Mutating a minibinder against an archaeal NUDIX hydrolase

Our target is a NUDIX hydrolase from a Methanomicrobiales archaeon: MIPGEVPMIPAARSRPVEYEARNILASGGYHASRFSGLCSPVNVVGFNTRDLLLVQVRRARKPPGSITEINARFRTDLDSLRKIGGPRYCRKELWLYNLQEGWRSFEVFPGGVMELPEPRTGGRWP

We start from this minibinder: GKEKEKEEKKKKREFRKKYKKLSKKIAKLIKKIIEFEESGDEEEDEELQKEYEKLQKELAKVVEELIKLMEEEEEFERELRRQ

All structures and binding effects here are computed, not measured, and may be mistaken.

We begin with I33L, in the binder's first helix, and predicted affinity is lower. Isoleucine and leucine both just graze the target's Ser33, so the contacts don't explain the loss. The starting design remains our baseline, which we replace only when a mutant improves on it.

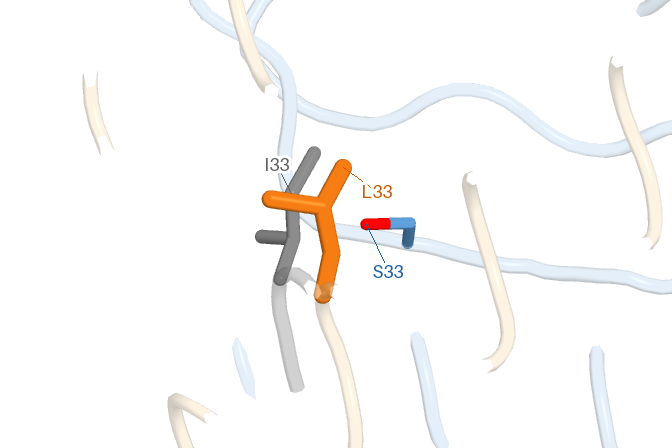
I33L beside target Ser33, with the old side chain gray, the new one orange and the target blue. Each close-up shows one of several predicted models, with close polar atoms joined by dashes; the discussion ignores those that don't recur across predictions.

In the second helix, I67M+M70D is predicted to diminish binding greatly. Binder Ile67 and Met70 both rest against target Leu52 and Cys90, and Met70 also reaches Pro87 and Tyr89. The mutant cannot be placed reliably. A charge probably suits this greasy patch poorly, though either mutation could be responsible.

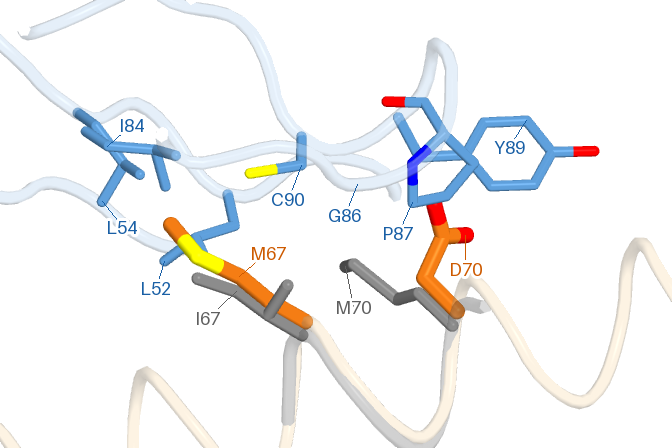
I67M+M70D overlaid on the baseline pose, near target Leu52, Pro87, Tyr89 and Cys90.

E37Q+L59Q, with one mutation in each helix, is predicted to bind far more weakly. Binder Glu37 lies against target Tyr19 and forms salt bridges with Arg22 and Arg34, while binder Leu59 meets target Phe35. We remove a charge and a hydrophobic side chain together, and no dependable complex emerges.

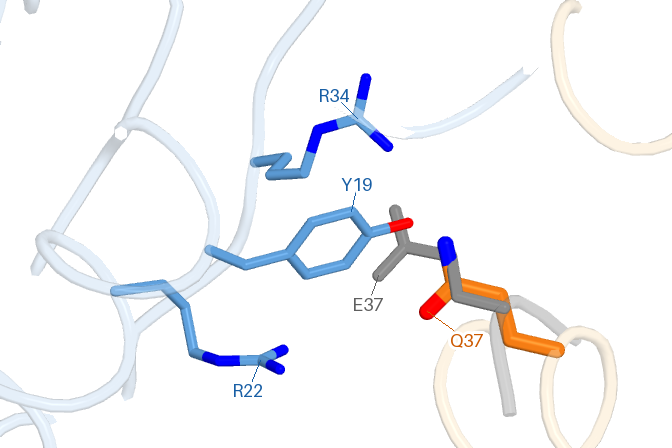
E37Q overlaid on the baseline pose, with target Tyr19, Arg22 and Arg34.

With E43Q, predicted affinity is essentially unchanged. This position sits in the binder's loop, where neither side chain holds a lasting contact with the target, so the charge seems dispensable. We keep glutamate.

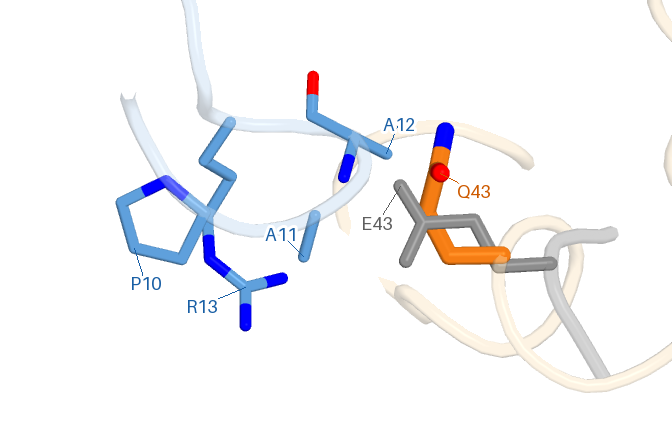
E43Q with target Pro10, Ala11, Ala12 and Arg13.

For M70V, predicted affinity is much lower. The binder's placement becomes uncertain, this time from changing Met70 alone. Valine is hydrophobic but short and branched, so it probably cannot span target Leu52, Pro87, Tyr89 and Cys90 as methionine does.

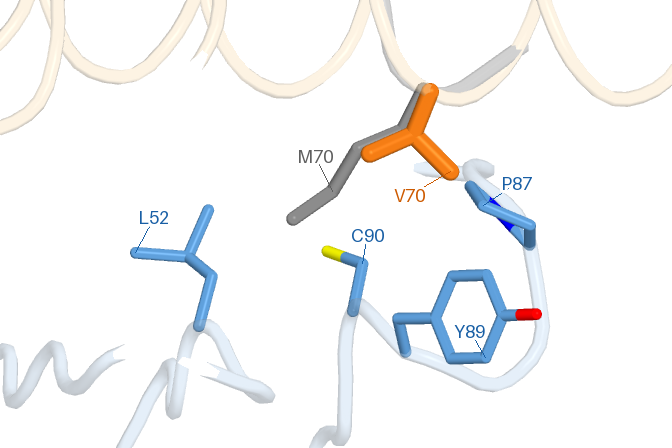
M70V overlaid on the baseline pose, with target Leu52, Pro87, Tyr89 and Cys90.

Next, I34E+L59V is predicted to diminish binding sharply. In the baseline, binder Ile34 leans on target Arg22, and binder Leu59 on target Phe35. The mutant has no convincing binding mode. Lost hydrophobic packing is a plausible cause, but we cannot separate the two mutations.

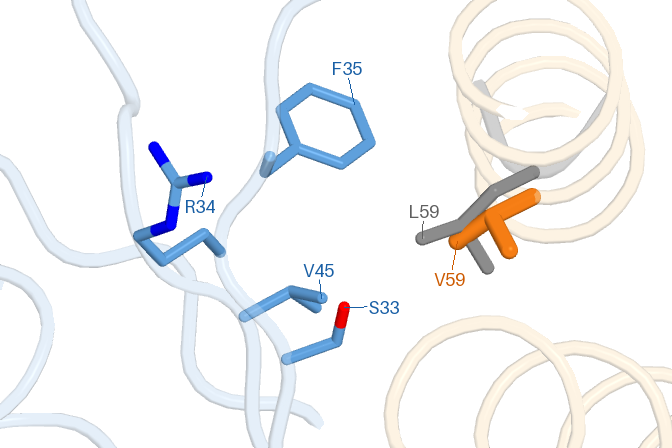
L59V with target Ser33, Arg34, Phe35 and Val45.

A27I, in the first helix, is predicted to boost binding. Alanine touches only the target's His31, whereas isoleucine also reaches Phe47, apparently filling spare room by the two rings. Nearby, binder Ile33 takes over from Ile30 against target Ser33. Binder Glu37 trades its salt bridge with target Arg34 for packing and a hydrogen bond to that residue's backbone. This mutant becomes the baseline.

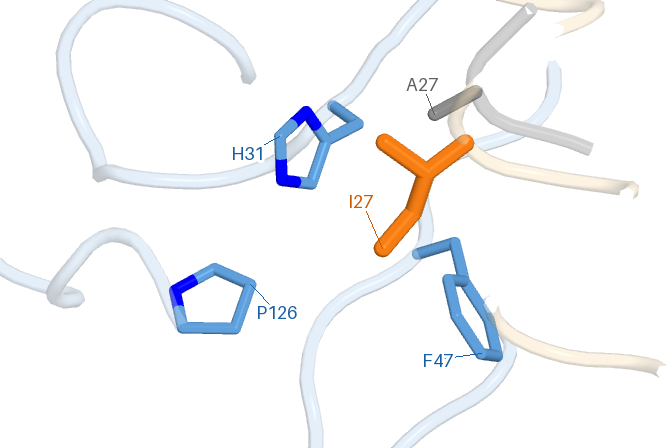
A27I with target His31, Phe47 and Pro126.

In the loop, E43D leaves predicted affinity about the same. Aspartate forms a salt bridge with target Arg15 where glutamate had no stable partner, but hydrogen bonds from binder Gln56 to target Ser36 and binder Glu73 to target Tyr89 disappear. The effects may cancel, and we don't keep the mutation.

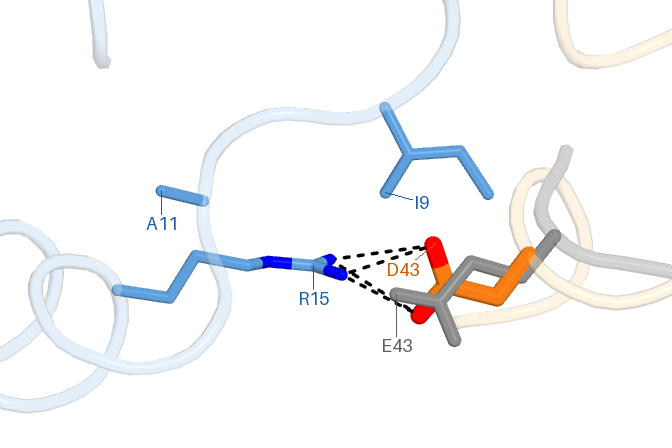
E43D with target Ile9, Ala11 and Arg15.

Y19Q, in the binder's first helix, is predicted to bind much more weakly. The tyrosine only brushes target Phe47, Asn48, Thr49 and Arg50, and glutamine makes no persistent contact. Such light contacts don't account for so large a drop.

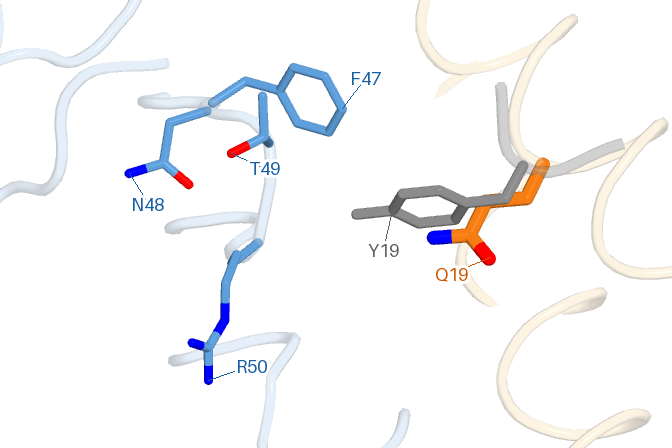
Y19Q with target Phe47, Asn48, Thr49 and Arg50.

With A60L, in the second helix, predicted affinity is lower. Alanine sits against target Phe35 and Gly37. Leucine meets Phe35 and Leu38 instead, and the binder shifts. New contacts appear, including a salt bridge from binder Glu42 to target Arg13, but binder Glu37 loses its hold on target Arg34. Leucine may be too bulky for this spot.

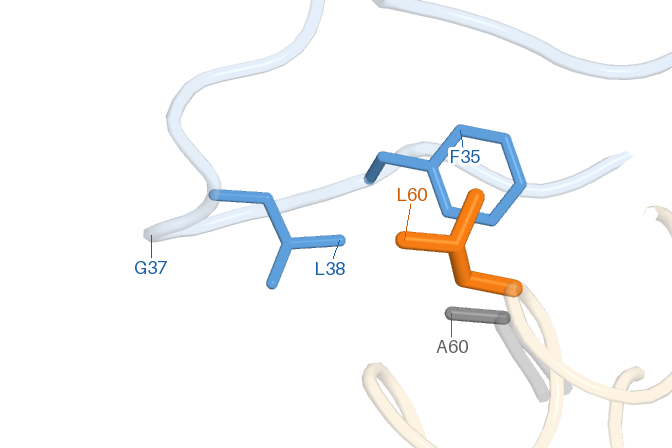
A60L with target Phe35, Gly37 and Leu38.

At the same position, A60S is predicted to diminish binding severely. Serine keeps none of alanine's contacts, and binder Gln56 comes away from target Phe35. Serine is small, so I suspect polarity: a hydroxyl is costly to bury without a partner.

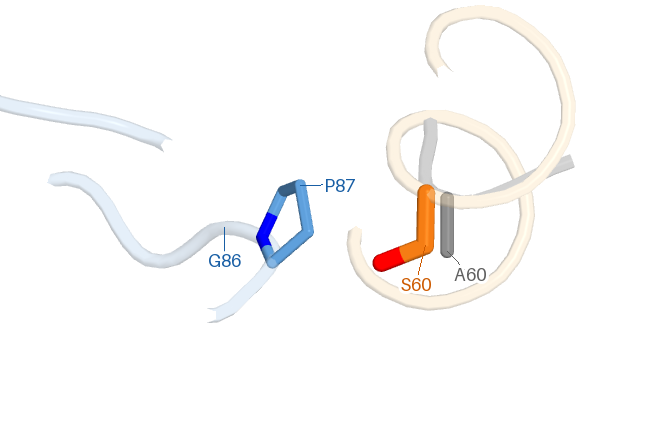
A60S with target Gly86 and Pro87, the baseline binder overlaid on the mutant's pose.

I34V+A60G is predicted to bind more tightly. Binder Ile34 now only skims target Ala32 and Ser33, while valine settles against Ser33. Glycine loosens alanine's packing to a light touch on target Phe35, Gly37 and Leu38, and binder Glu73 loses its hydrogen bond to target Tyr89. Glycine brings neither bulk nor a hydroxyl, which may suit this loop, but we cannot credit either mutation alone. Both join A27I in the baseline.

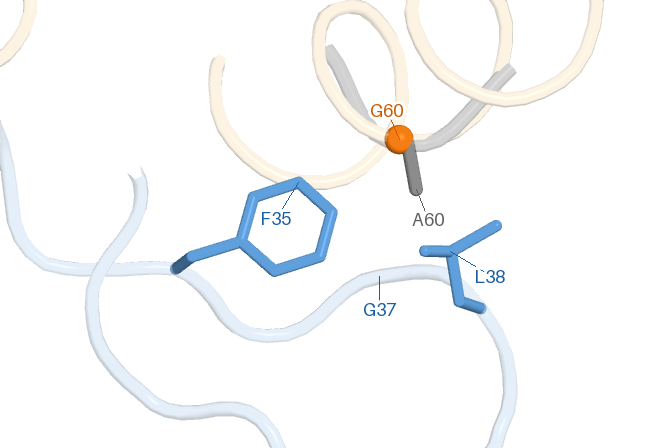
A60G with target Phe35, Gly37 and Leu38.

For I33K, predicted affinity is lower. Isoleucine rests on target Ser33, whereas lysine hydrogen bonds to it and to the backbone of Arg34. Meanwhile binder Glu37 loses its packing and backbone bond with Arg34, and binder Val34 leaves Ser33. The new bonds seem not to repay what they displace.

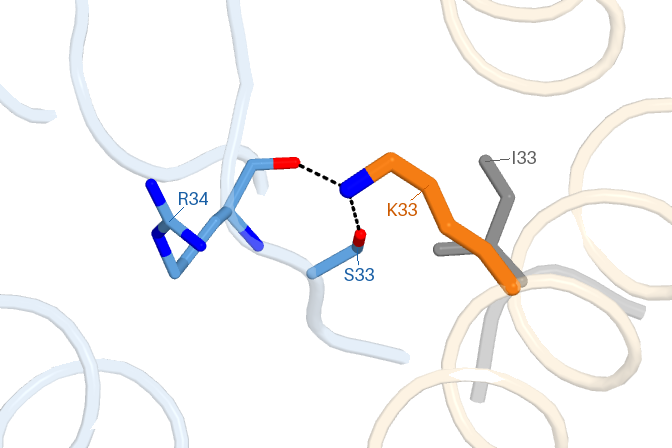
I33K with target Ser33 and Arg34.

In the second helix, V63S+I67L is predicted to bind far more weakly. Binder residue 63 still touches target Phe35, though serine offers the ring less hydrophobic surface. Binder residue 67 keeps target Cys90 but exchanges Leu52 for Ile84. Either change could be costly, and a restored salt bridge from binder Glu37 to target Arg34 doesn't compensate.

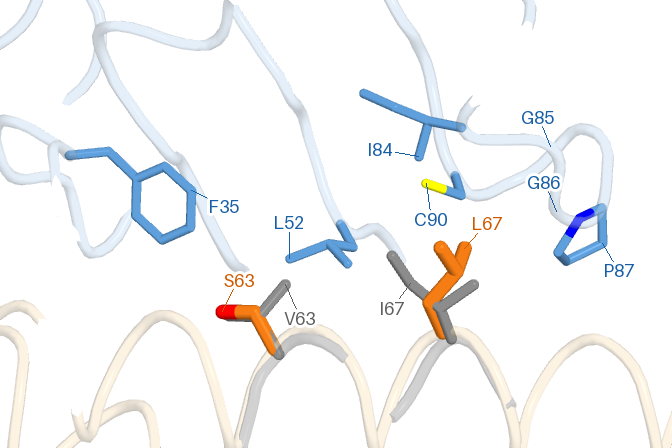
V63S+I67L with target Phe35, Leu52, Ile84 and Cys90.

I67Q is predicted to diminish binding greatly. Isoleucine nestles against target Leu52 and Cys90, and with glutamine we get no trustworthy placement. That suggests the patch has little tolerance for a polar amide.

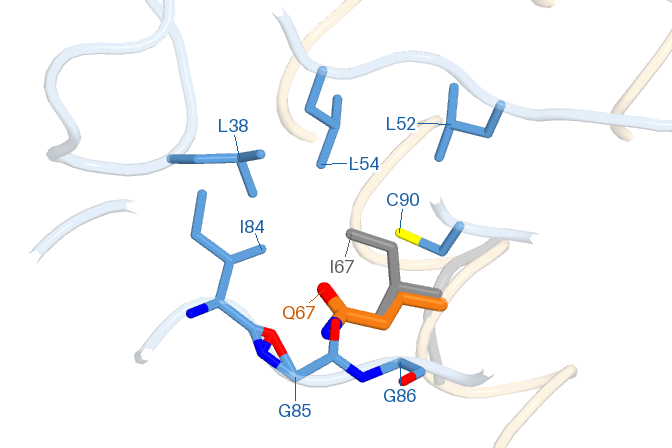
I67Q overlaid on the baseline pose, near target Leu52, Leu54, Ile84 and Cys90.

With Q56L, also in the second helix, predicted affinity is far lower. Binder Gln56 hydrogen bonds to the backbone of target Arg34 and Ser36 while lying against Phe35. Leucine's side chain cannot make those bonds, which may be why the mutant finds no clear position.

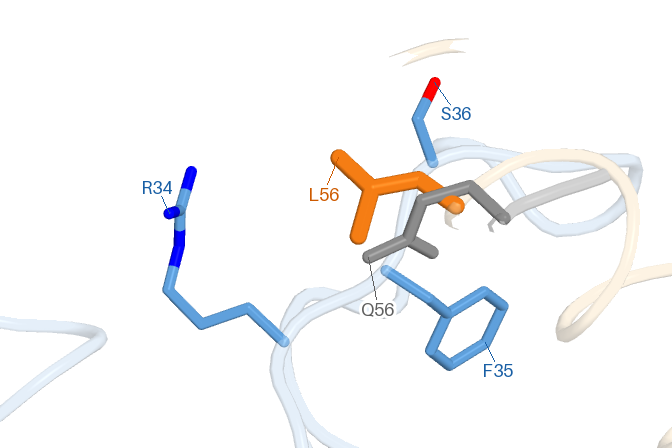
Q56L with target Arg34, Phe35 and Ser36.

Q56S is predicted to bind more weakly, though the loss is smaller than with leucine. Serine bonds to both backbone and side chain of target Ser36 but gives up Arg34 and Phe35. Binder Val63 also leaves Phe35, while binder Ile30 gains target Val45 and binder Glu38 pairs with target Arg22. Serine seems to supply some of glutamine's chemistry without its reach, and the baseline stands.

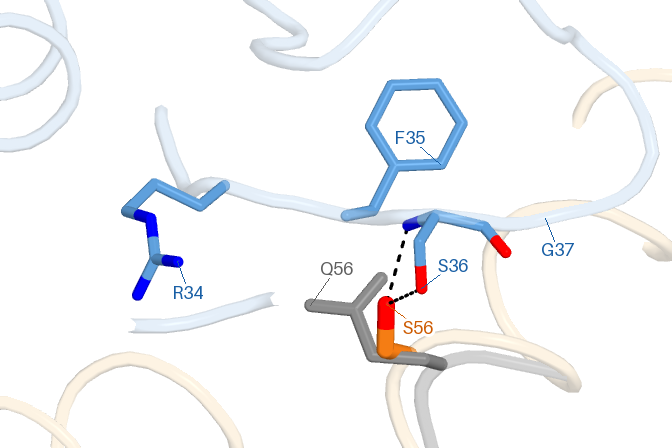
Q56S with target Arg34, Phe35, Ser36 and Gly37.

Our best design is therefore A27I+I34V+A60G, with much higher predicted affinity than the start: GKEKEKEEKKKKREFRKKYKKLSKKIIKLIKKIVEFEESGDEEEDEELQKEYEKLQKELGKVVEELIKLMEEEEEFERELRRQ

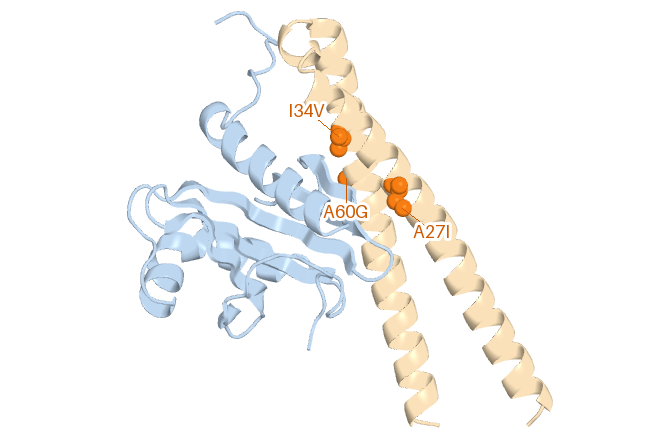
The final complex, with the target pale blue, the binder pale orange and side chains that differ from the start as orange spheres.

So what does this target want? The predictions favor well-fitted hydrophobic side chains at three places: binder Ile27 against target His31 and Phe47, binder Leu59 and Val63 around target Phe35, and binder Ile67 and the long Met70 across target Leu52, Cys90, Pro87 and Tyr89. Our evidence for Leu59 and Val63 is less direct, since they change only in double mutants.

They also favor polar side chains that reach the target's backbone, namely binder Gln56 and probably Glu37, which also pairs with target Arg22. On the binder, isoleucine is preferred at 33, and position 60 does best as alanine or, together with Val34, as glycine.

The predictions argue against polar or charged residues on the hydrophobic patches, shorter side chains at binder positions 56 and 70, and bulk or a hydroxyl at 60. They also favor keeping the binder's Tyr19, however light its contacts look, while loop position 43 tolerates conservative changes.